# Tuning a minibinder against GFA

Target, the glutathione-dependent formaldehyde-activating protein (GFA) from Alphaproteobacteria, possibly a single domain: MPEAAPTPITGSCHCGAVTLTVPHAPEWVNSCNCSLCRRTGALMAYYPDGAVKVTGETRAYVWGDRTIGIHHCPVCGCLTHWRTLGEDFGKMGMNARLLDGFDPDAVEVRKVDGASW

Starting minibinder, 92 residues: SSNLSAEERVDALERFFLELSPEAAEEAPTLRRILRRLAEKHEKHVTDEKSRERFRKEAERKIRAFFMLNQIEDKEAYRRLLAFFLHLFLNQ

Predicted starting complex, target first:
Amino acid sequence: MPEAAPTPITGSCHCGAVTLTVPHAPEWVNSCNCSLCRRTGALMAYYPDGAVKVTGETRAYVWGDRTIGIHHCPVCGCLTHWRTLGEDFGKMGMNARLLDGFDPDAVEVRKVDGASW
Amino acid sequence: SSNLSAEERVDALERFFLELSPEAAEEAPTLRRILRRLAEKHEKHVTDEKSRERFRKEAERKIRAFFMLNQIEDKEAYRRLLAFFLHLFLNQ
Repeated sequence: MPEAAPTPITGSCHCGAVTLTVPHAPEWVNSCNCSLCRRTGALMAYYPDGAVKVTGETRAYVWGDRTIGIHHCPVCGCLTHWRTLGEDFGKMGMNARLLDGFDPDAVEVRKVDGASW
Repeated sequence: SSNLSAEERVDALERFFLELSPEAAEEAPTLRRILRRLAEKHEKHVTDEKSRERFRKEAERKIRAFFMLNQIEDKEAYRRLLAFFLHLFLNQ
């Protein structure tokens, strides 16, 4: 018996200029305590690289060893997603708080000790 | 170990990763791709102590990023895999 195909889920920044589409609802999200993540409050969902469709203009912030760029809407400031720079690590991430109908109390939140790496 | 080809070293590292982190086995193809590119850079660019140190730092960074970005939260597995990598490529 075939299983039902997962349904794509959409979301957007507050002003609507940036939209995101993920292939399925996240099964869990990361709450990371590294210096950047503690300041943004993002709840990061992870997908295969290229699996998140992003429309609209975003601006990247790049820091440290320049492994990733983290993006935000330049109009309203919402953090949207991250992508790797150069090397392909097989993953990308997006701020699940932007997903339509997202309820942080209804998803598994994993606390990640990114600060200790 | 000193007689292993670059491909055999990558094979050994992938098998070691699968032993260390069996629940993350689906990420092994990504790790193999990263290791092959590092092996290529080692062969082409590591010629002196300065390039050797740059290579060591690059390997450390990329293997750490592999664990972090693929949500493999086992720091001991990371340390052991990196140590084995440095042993195979830099005799450390």

The target site offers hydrophobic side chains on strands (Tyr46, Ile68, Trp82, Val112) and loops (Trp28, Phe89, Trp117), alongside the charged Asp65, Glu87, Asp88 and Lys91. All structures and outcomes here are computed, and no experiment confirms them.

Each mutant is compared with the parent sequence, the best design so far, and replaces it only if predicted affinity is higher. Residues below belong to the binder unless labelled as the target's.

## 1. p.Arg64Val/p.Ala65Phe

Problem: In helix 3, Arg64 rests against target Trp117 and Ala65 against target Phe89. What happens with valine and phenylalanine in their places?

Solution: Predicted affinity is lower. Val64 keeps its contact and Phe65 adds target Ile68 and Trp82, but Glu27 loses its salt bridge to target Lys91, and Glu58 approaches the like-charged target Glu87. The ring may shift the binder, though either substitution could be responsible.

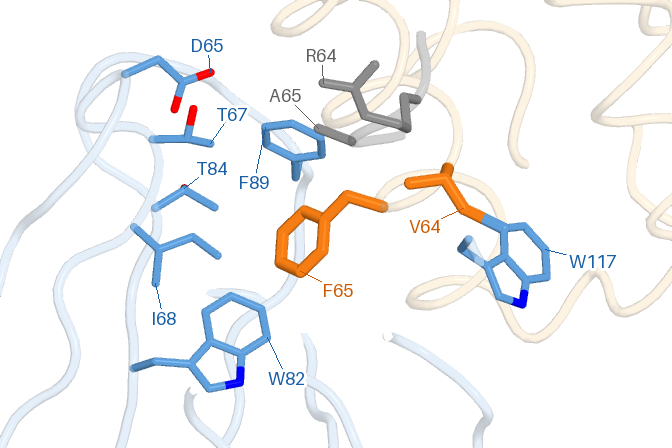
Substitutions p.Arg64Val/p.Ala65Phe, with old side chains gray, new ones orange, and target residues including Trp82, Phe89 and Trp117 blue. Here and below, any dashes link polar atoms that lie close in one sampled model; the text follows the consensus of the predictions, so the two can differ.

## 2. p.Ile34Tyr/p.Arg61His

Problem: Ile34 in helix 2 touches target Glu87 and Phe89, while Arg61 in helix 3 meets target Asp65. How do tyrosine and histidine fare?

Solution: The mutant has far lower predicted affinity. It cannot be placed reliably on the target, so no contacts explain the drop.

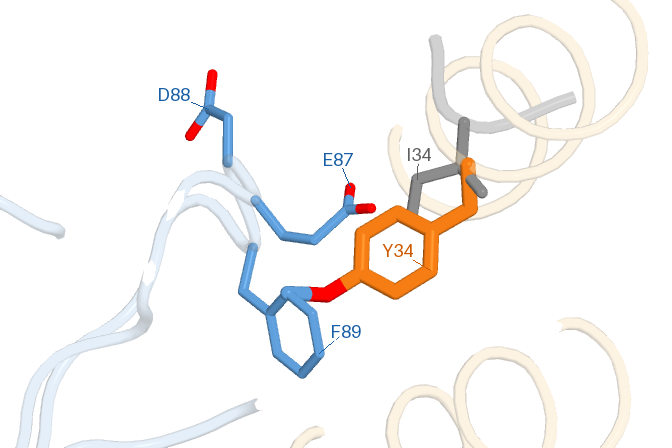
Substitution p.Ile34Tyr beside target Glu87, Asp88 and Phe89.

## 3. p.Arg64Lys/p.Tyr78Phe

Problem: Arg64 and, in helix 4, Tyr78 both lie against target Trp117. Does a change to lysine and phenylalanine matter?

Solution: Predicted affinity is about the same, and the parent sequence stays. Both contacts persist, and Glu73 settles against target Val112. A long cationic chain and an aromatic ring apparently suffice at these positions.

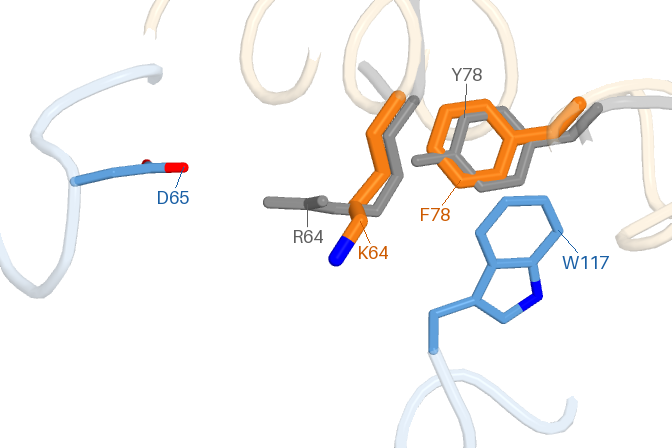
Substitutions p.Arg64Lys/p.Tyr78Phe with target Asp65 and Trp117.

## 4. p.Gln71Phe/p.Lys75Val

Problem: Loop residue Gln71 touches target Trp28 and Tyr46. Lys75 in helix 4 lies along target Trp117 and hydrogen-bonds to target Ser116. What if both become hydrophobic?

Solution: The result is lower predicted affinity. The nonpolar contacts remain, but valine cannot supply lysine's hydrogen bond, and Asn70 loses its own to the backbone of target Phe89. These polar losses may account for the decline.

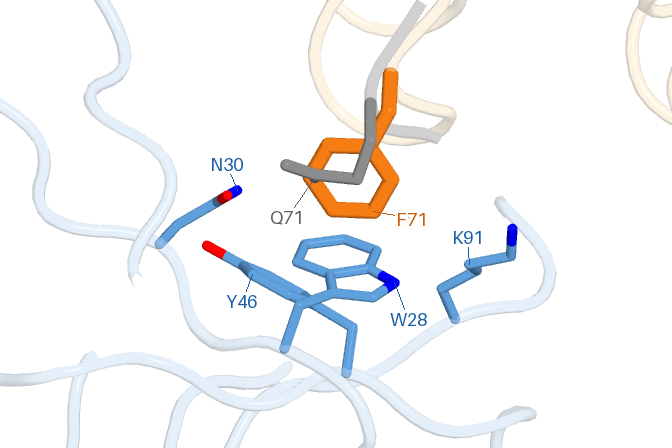
Substitution p.Gln71Phe near target Trp28, Asn30 and Tyr46.

## 5. p.Glu73Phe

Problem: Glu73, in the loop between helices 3 and 4, only grazes target Val112 and Trp117. What does phenylalanine do here?

Solution: Predicted affinity is higher, and this mutant becomes the parent sequence. Phe73 packs against both target residues, whose nonpolar surfaces probably suit a ring better than a carboxylate, which is costly to remove from water.

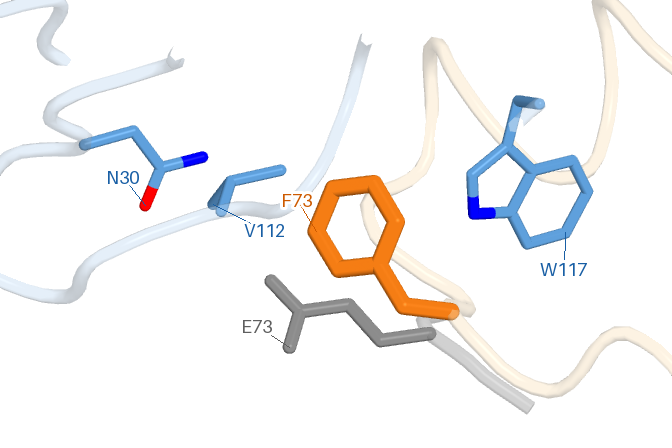
Substitution p.Glu73Phe beside target Val112 and Trp117.

## 6. p.Thr30Val/p.Gln71Trp

Problem: Thr30 in helix 2 contacts target Phe89, and Gln71 now leans on target Tyr46 alone. How do valine and tryptophan compare?

Solution: They give far lower predicted affinity. Val30 keeps its contact, and Trp71 spreads across target Trp28, Asn30, Tyr46 and Val112. The contacts do not explain the loss, but they show that touching more residues need not mean a better fit.

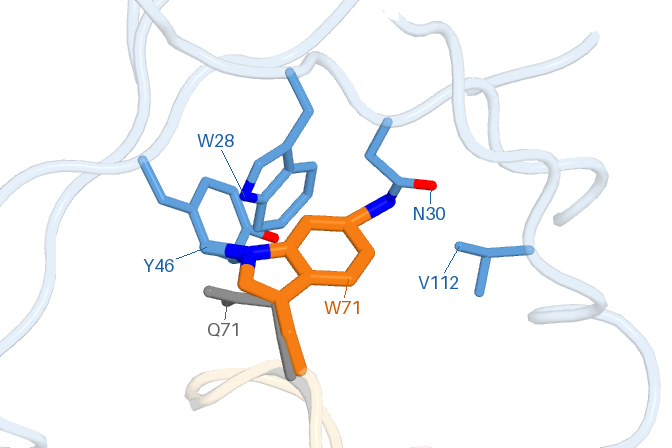
Substitution p.Gln71Trp among target Trp28, Asn30, Tyr46 and Val112.

## 7. p.Glu27Ser/p.Gln71Gly

Problem: Glu27 in helix 2 forms a salt bridge with target Lys91, and Gln71 touches target Tyr46. What follows from shrinking both?

Solution: Predicted affinity comes out higher, and both substitutions are kept. Ser27 and Gly71 hardly reach the target, but Glu26 takes over the salt bridge and Phe73 gains target Gly114. Asn70 trades its hydrogen bond to target Lys91 for packing. Glycine may let the loop settle, although its effect is not isolated.

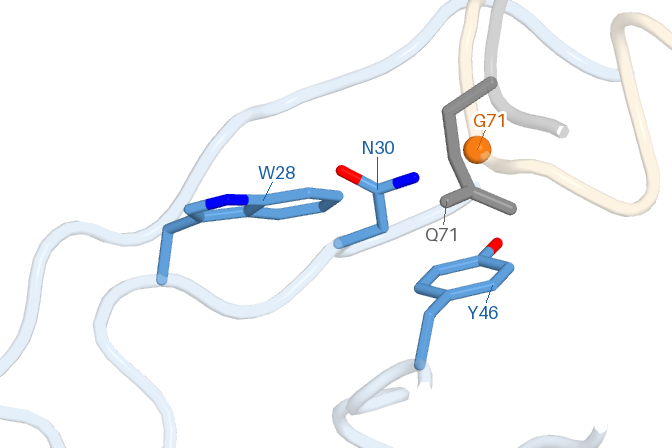
Substitution p.Gln71Gly near target Trp28, Asn30 and Tyr46.

## 8. p.Ala65Ile

Problem: Ala65 presents just a methyl group to target Phe89. What is the effect of the larger isoleucine?

Solution: Predicted affinity is much lower. Ile65 still meets that ring, but Leu69 loses target Ile68, Glu26 its salt bridge and Asn70 its bond to the target backbone. Branching close to the helix may push neighbouring contacts apart.

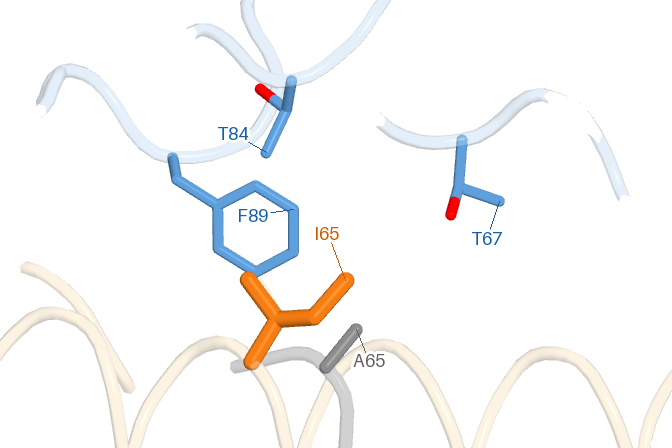
Substitution p.Ala65Ile beside target Thr67, Thr84 and Phe89.

## 9. p.Arg64Ile/p.Phe73Gln

Problem: Arg64 flanks target Trp117, while Phe73 covers target Val112, Gly114 and Trp117. What if the first turns nonpolar and the second polar?

Solution: Far lower predicted affinity results, with no dependable model of the complex. Losing the ring at 73 is a plausible cause, but this pair cannot separate the two effects.

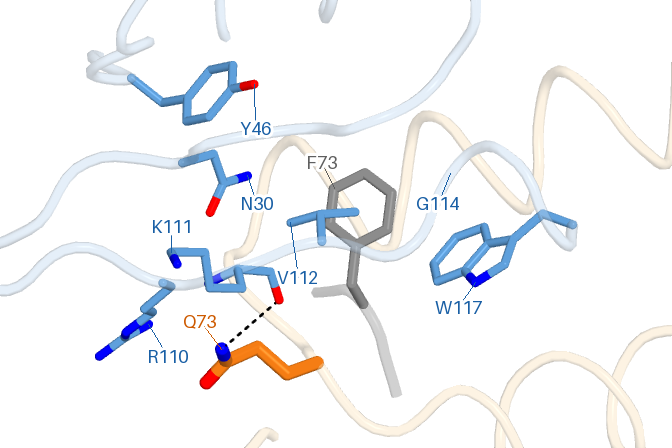
Substitution p.Phe73Gln with target Val112, Gly114 and Trp117.

## 10. p.Glu26Lys/p.Met68Tyr

Problem: Glu26 in helix 2 pairs with target Lys91, and Met68 in helix 3 rests on target Trp117. How does a charge reversal combine with a new ring?

Solution: This mutant's predicted affinity is far lower. Lys26 makes no lasting contact, and although Tyr68 still meets the tryptophan, Phe73 loses target Gly114. Both the broken charge pair and tyrosine's rigid bulk could contribute.

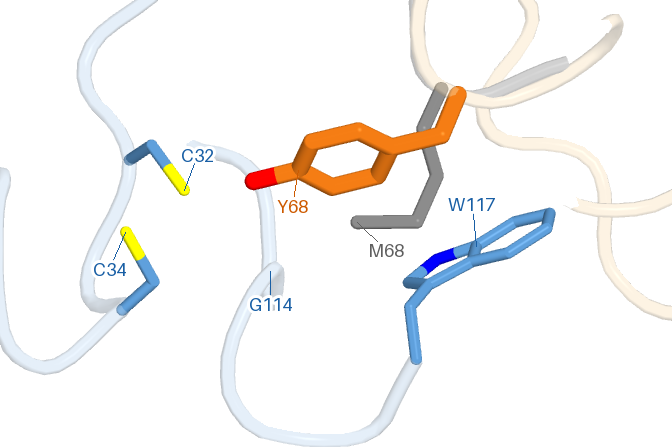
Substitution p.Met68Tyr near target Cys32, Cys34, Gly114 and Trp117.

## 11. p.Met68Trp/p.Leu69Glu

Problem: Met68 touches target Trp117, and its helix neighbour Leu69 sits among target Ile68, Trp82 and Phe89. What do tryptophan and glutamate bring?

Solution: They bring much lower predicted affinity, and the binder's placement becomes uncertain. Burying a charge among hydrophobic residues is probably costly, and Trp68 may add crowding.

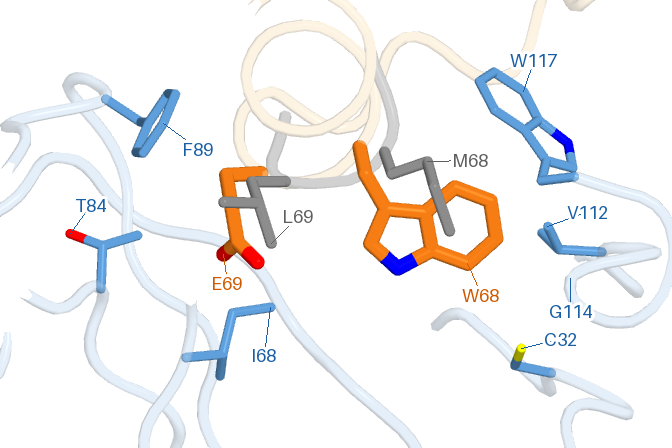
Substitutions p.Met68Trp/p.Leu69Glu with target Ile68, Phe89 and Trp117.

## 12. p.Tyr78Phe

Problem: Tyr78 lies against target Trp117. What happens when only its hydroxyl is removed?

Solution: Predicted affinity is essentially unchanged, so tyrosine stays. Phe78 makes the same contact, suggesting that the hydroxyl contributes little.

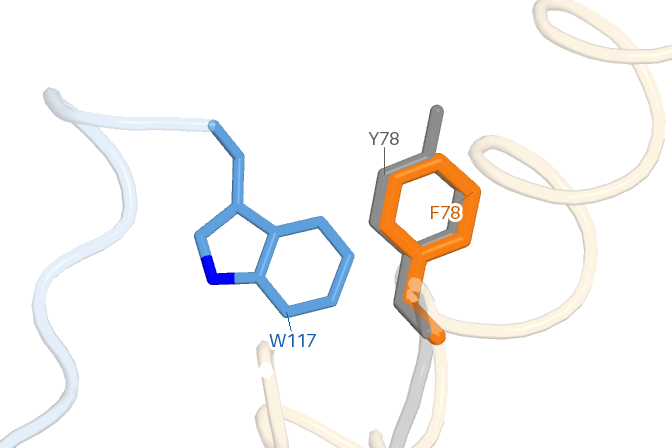
Substitution p.Tyr78Phe beside target Trp117.

## 13. p.Ile34Val/p.Phe73Ile

Problem: Ile34 meets target Phe89, and Phe73 spans target Val112, Gly114 and Trp117. How do smaller hydrophobic residues perform?

Solution: With this pair, predicted affinity is far lower. Val34 keeps its contact, but Ile73 reaches only target Val112, and Arg33 loses a hydrogen bond to the backbone of target Asp88. Reduced coverage at 73 likely matters, though Val34 may share the cost.

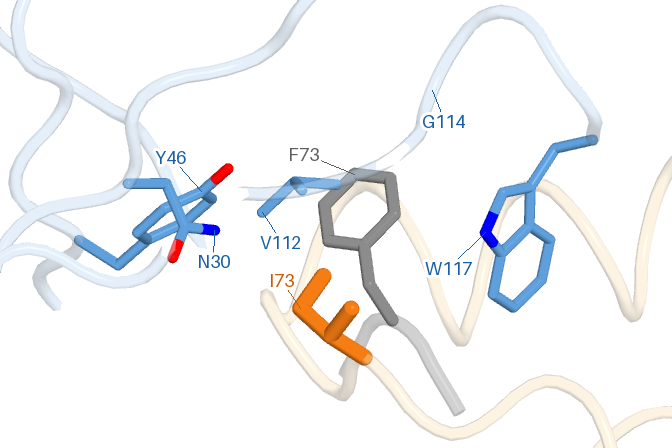
Substitution p.Phe73Ile near target Val112, Gly114 and Trp117.

## 14. p.Leu69Ser

Problem: Leu69 contacts target Ile68, Trp82 and Phe89. What does a small polar residue do there?

Solution: Serine leaves predicted affinity much lower. It touches only target Trp82, and Phe66 also parts from target Phe89. This hydrophobic patch appears to need the nonpolar volume that leucine supplies.

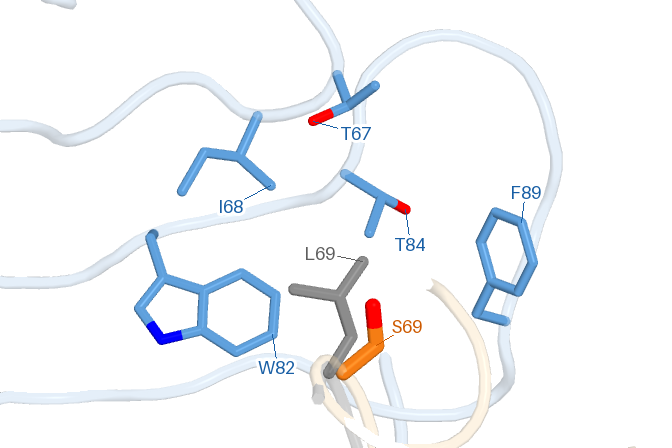
Substitution p.Leu69Ser among target Ile68, Trp82 and Phe89.

## 15. p.Phe73Gln

Problem: Phe73 lies across target Val112, Gly114 and Trp117. How does glutamine fare as the sole substitution?

Solution: Predicted affinity is far lower. Gln73 retains only target Val112, while the Glu26 salt bridge and Asn70's bond to the target backbone disappear. The ring seems to steady the interface beyond its immediate neighbours.

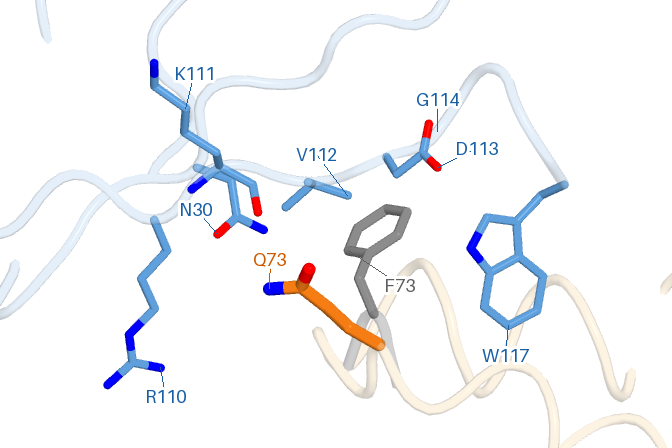
Substitution p.Phe73Gln beside target Val112, Gly114 and Trp117.

## 16. p.Phe67Asn

Problem: Phe67 in helix 3 also borders target Trp117. What changes with asparagine?

Solution: Lower predicted affinity follows. Asn67 still touches the tryptophan, but Phe73 slips from target Gly114. A small amide probably offers less nonpolar support than the ring.

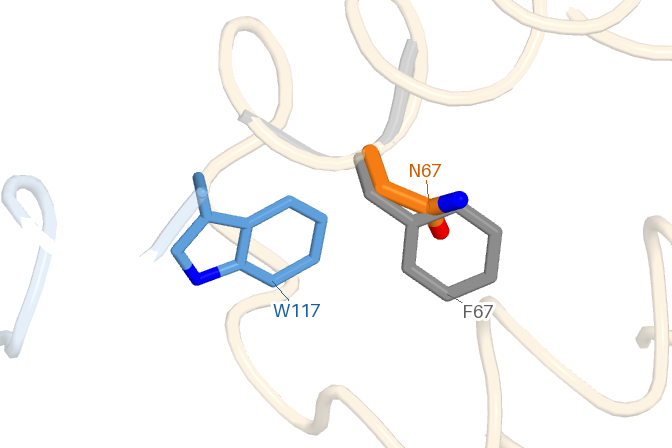
Substitution p.Phe67Asn next to target Trp117.

## 17. p.Ala65Lys

Problem: Ala65 sits against target Phe89. What comes of a long, positively charged side chain here?

Solution: The mutant has higher predicted affinity and becomes the parent sequence. Lys65 runs along target Thr67 and Phe89 and forms a salt bridge with target Asp65, while the Gly71 backbone hydrogen-bonds to target Asn30. These gains apparently outweigh losing the Arg37 salt bridge to target Glu87 and Phe66's contact with target Phe89. Unlike isoleucine or phenylalanine, lysine is slender and flexible, which may let it fit.

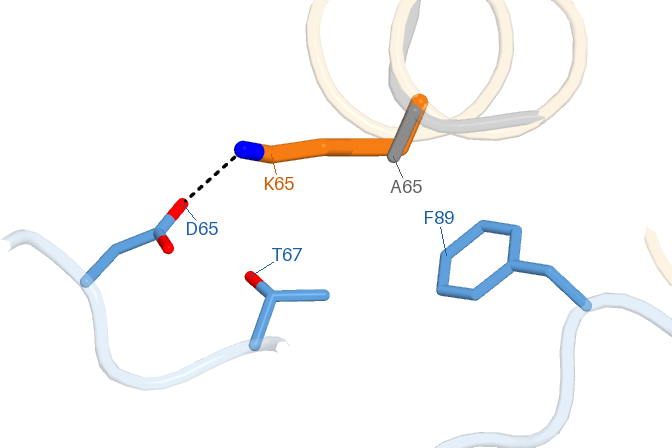
Substitution p.Ala65Lys with target Asp65, Thr67 and Phe89.

## 18. p.Arg61Pro

Problem: Arg61 now also forms a salt bridge with target Asp65. What does proline do at this helical position?

Solution: Predicted affinity holds about level, and arginine is retained. Pro61 has no persistent target contact, but Lys65 adds a hydrogen bond to target Thr67. With lysine already pairing with the aspartate, a second bridge may be dispensable.

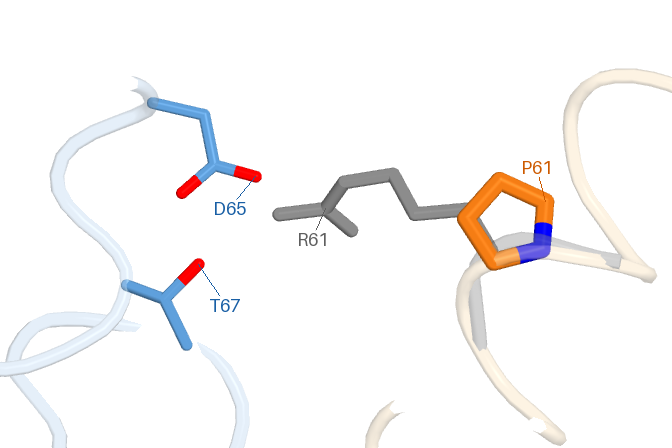
Substitution p.Arg61Pro near target Asp65 and Thr67.

## What this target wants

The best design carries p.Glu27Ser/p.Ala65Lys/p.Gln71Gly/p.Glu73Phe. Its interface is confidently modelled, and its predicted affinity is far higher than the starting design's.

Final sequence: SSNLSAEERVDALERFFLELSPEAAESAPTLRRILRRLAEKHEKHVTDEKSRERFRKEAERKIRKFFMLNGIFDKEAYRRLLAFFLHLFLNQ

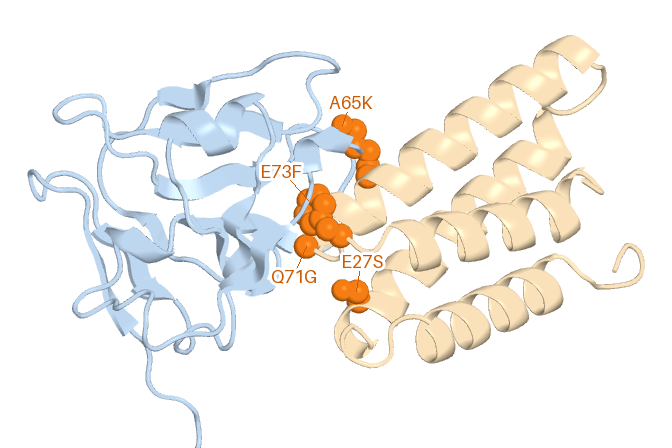
The final complex, with the target pale blue, the binder pale orange and side chains that differ from the start as orange spheres.

The predictions favor two hydrophobic anchors: Leu69 against target Ile68, Trp82 and Phe89, and Phe73 across target Val112, Gly114 and Trp117. Phe67, Met68 and Lys75 help surround target Trp117, together with arginine or lysine at 64 and tyrosine or phenylalanine at 78. Thr30 and Ile34 cover target Phe89, whose backbone bonds to Asn70.

Around these anchors, the models favor complementary charges: Lys65 for target Asp65, Glu26 for target Lys91, Arg33 for target Asp88 and Lys62 for target Glu87. They also prefer glycine to aromatic residues at 71, though that evidence comes only from paired substitutions. They disfavor polar residues at 67, 69 and 73, and bulky hydrophobic residues at 65.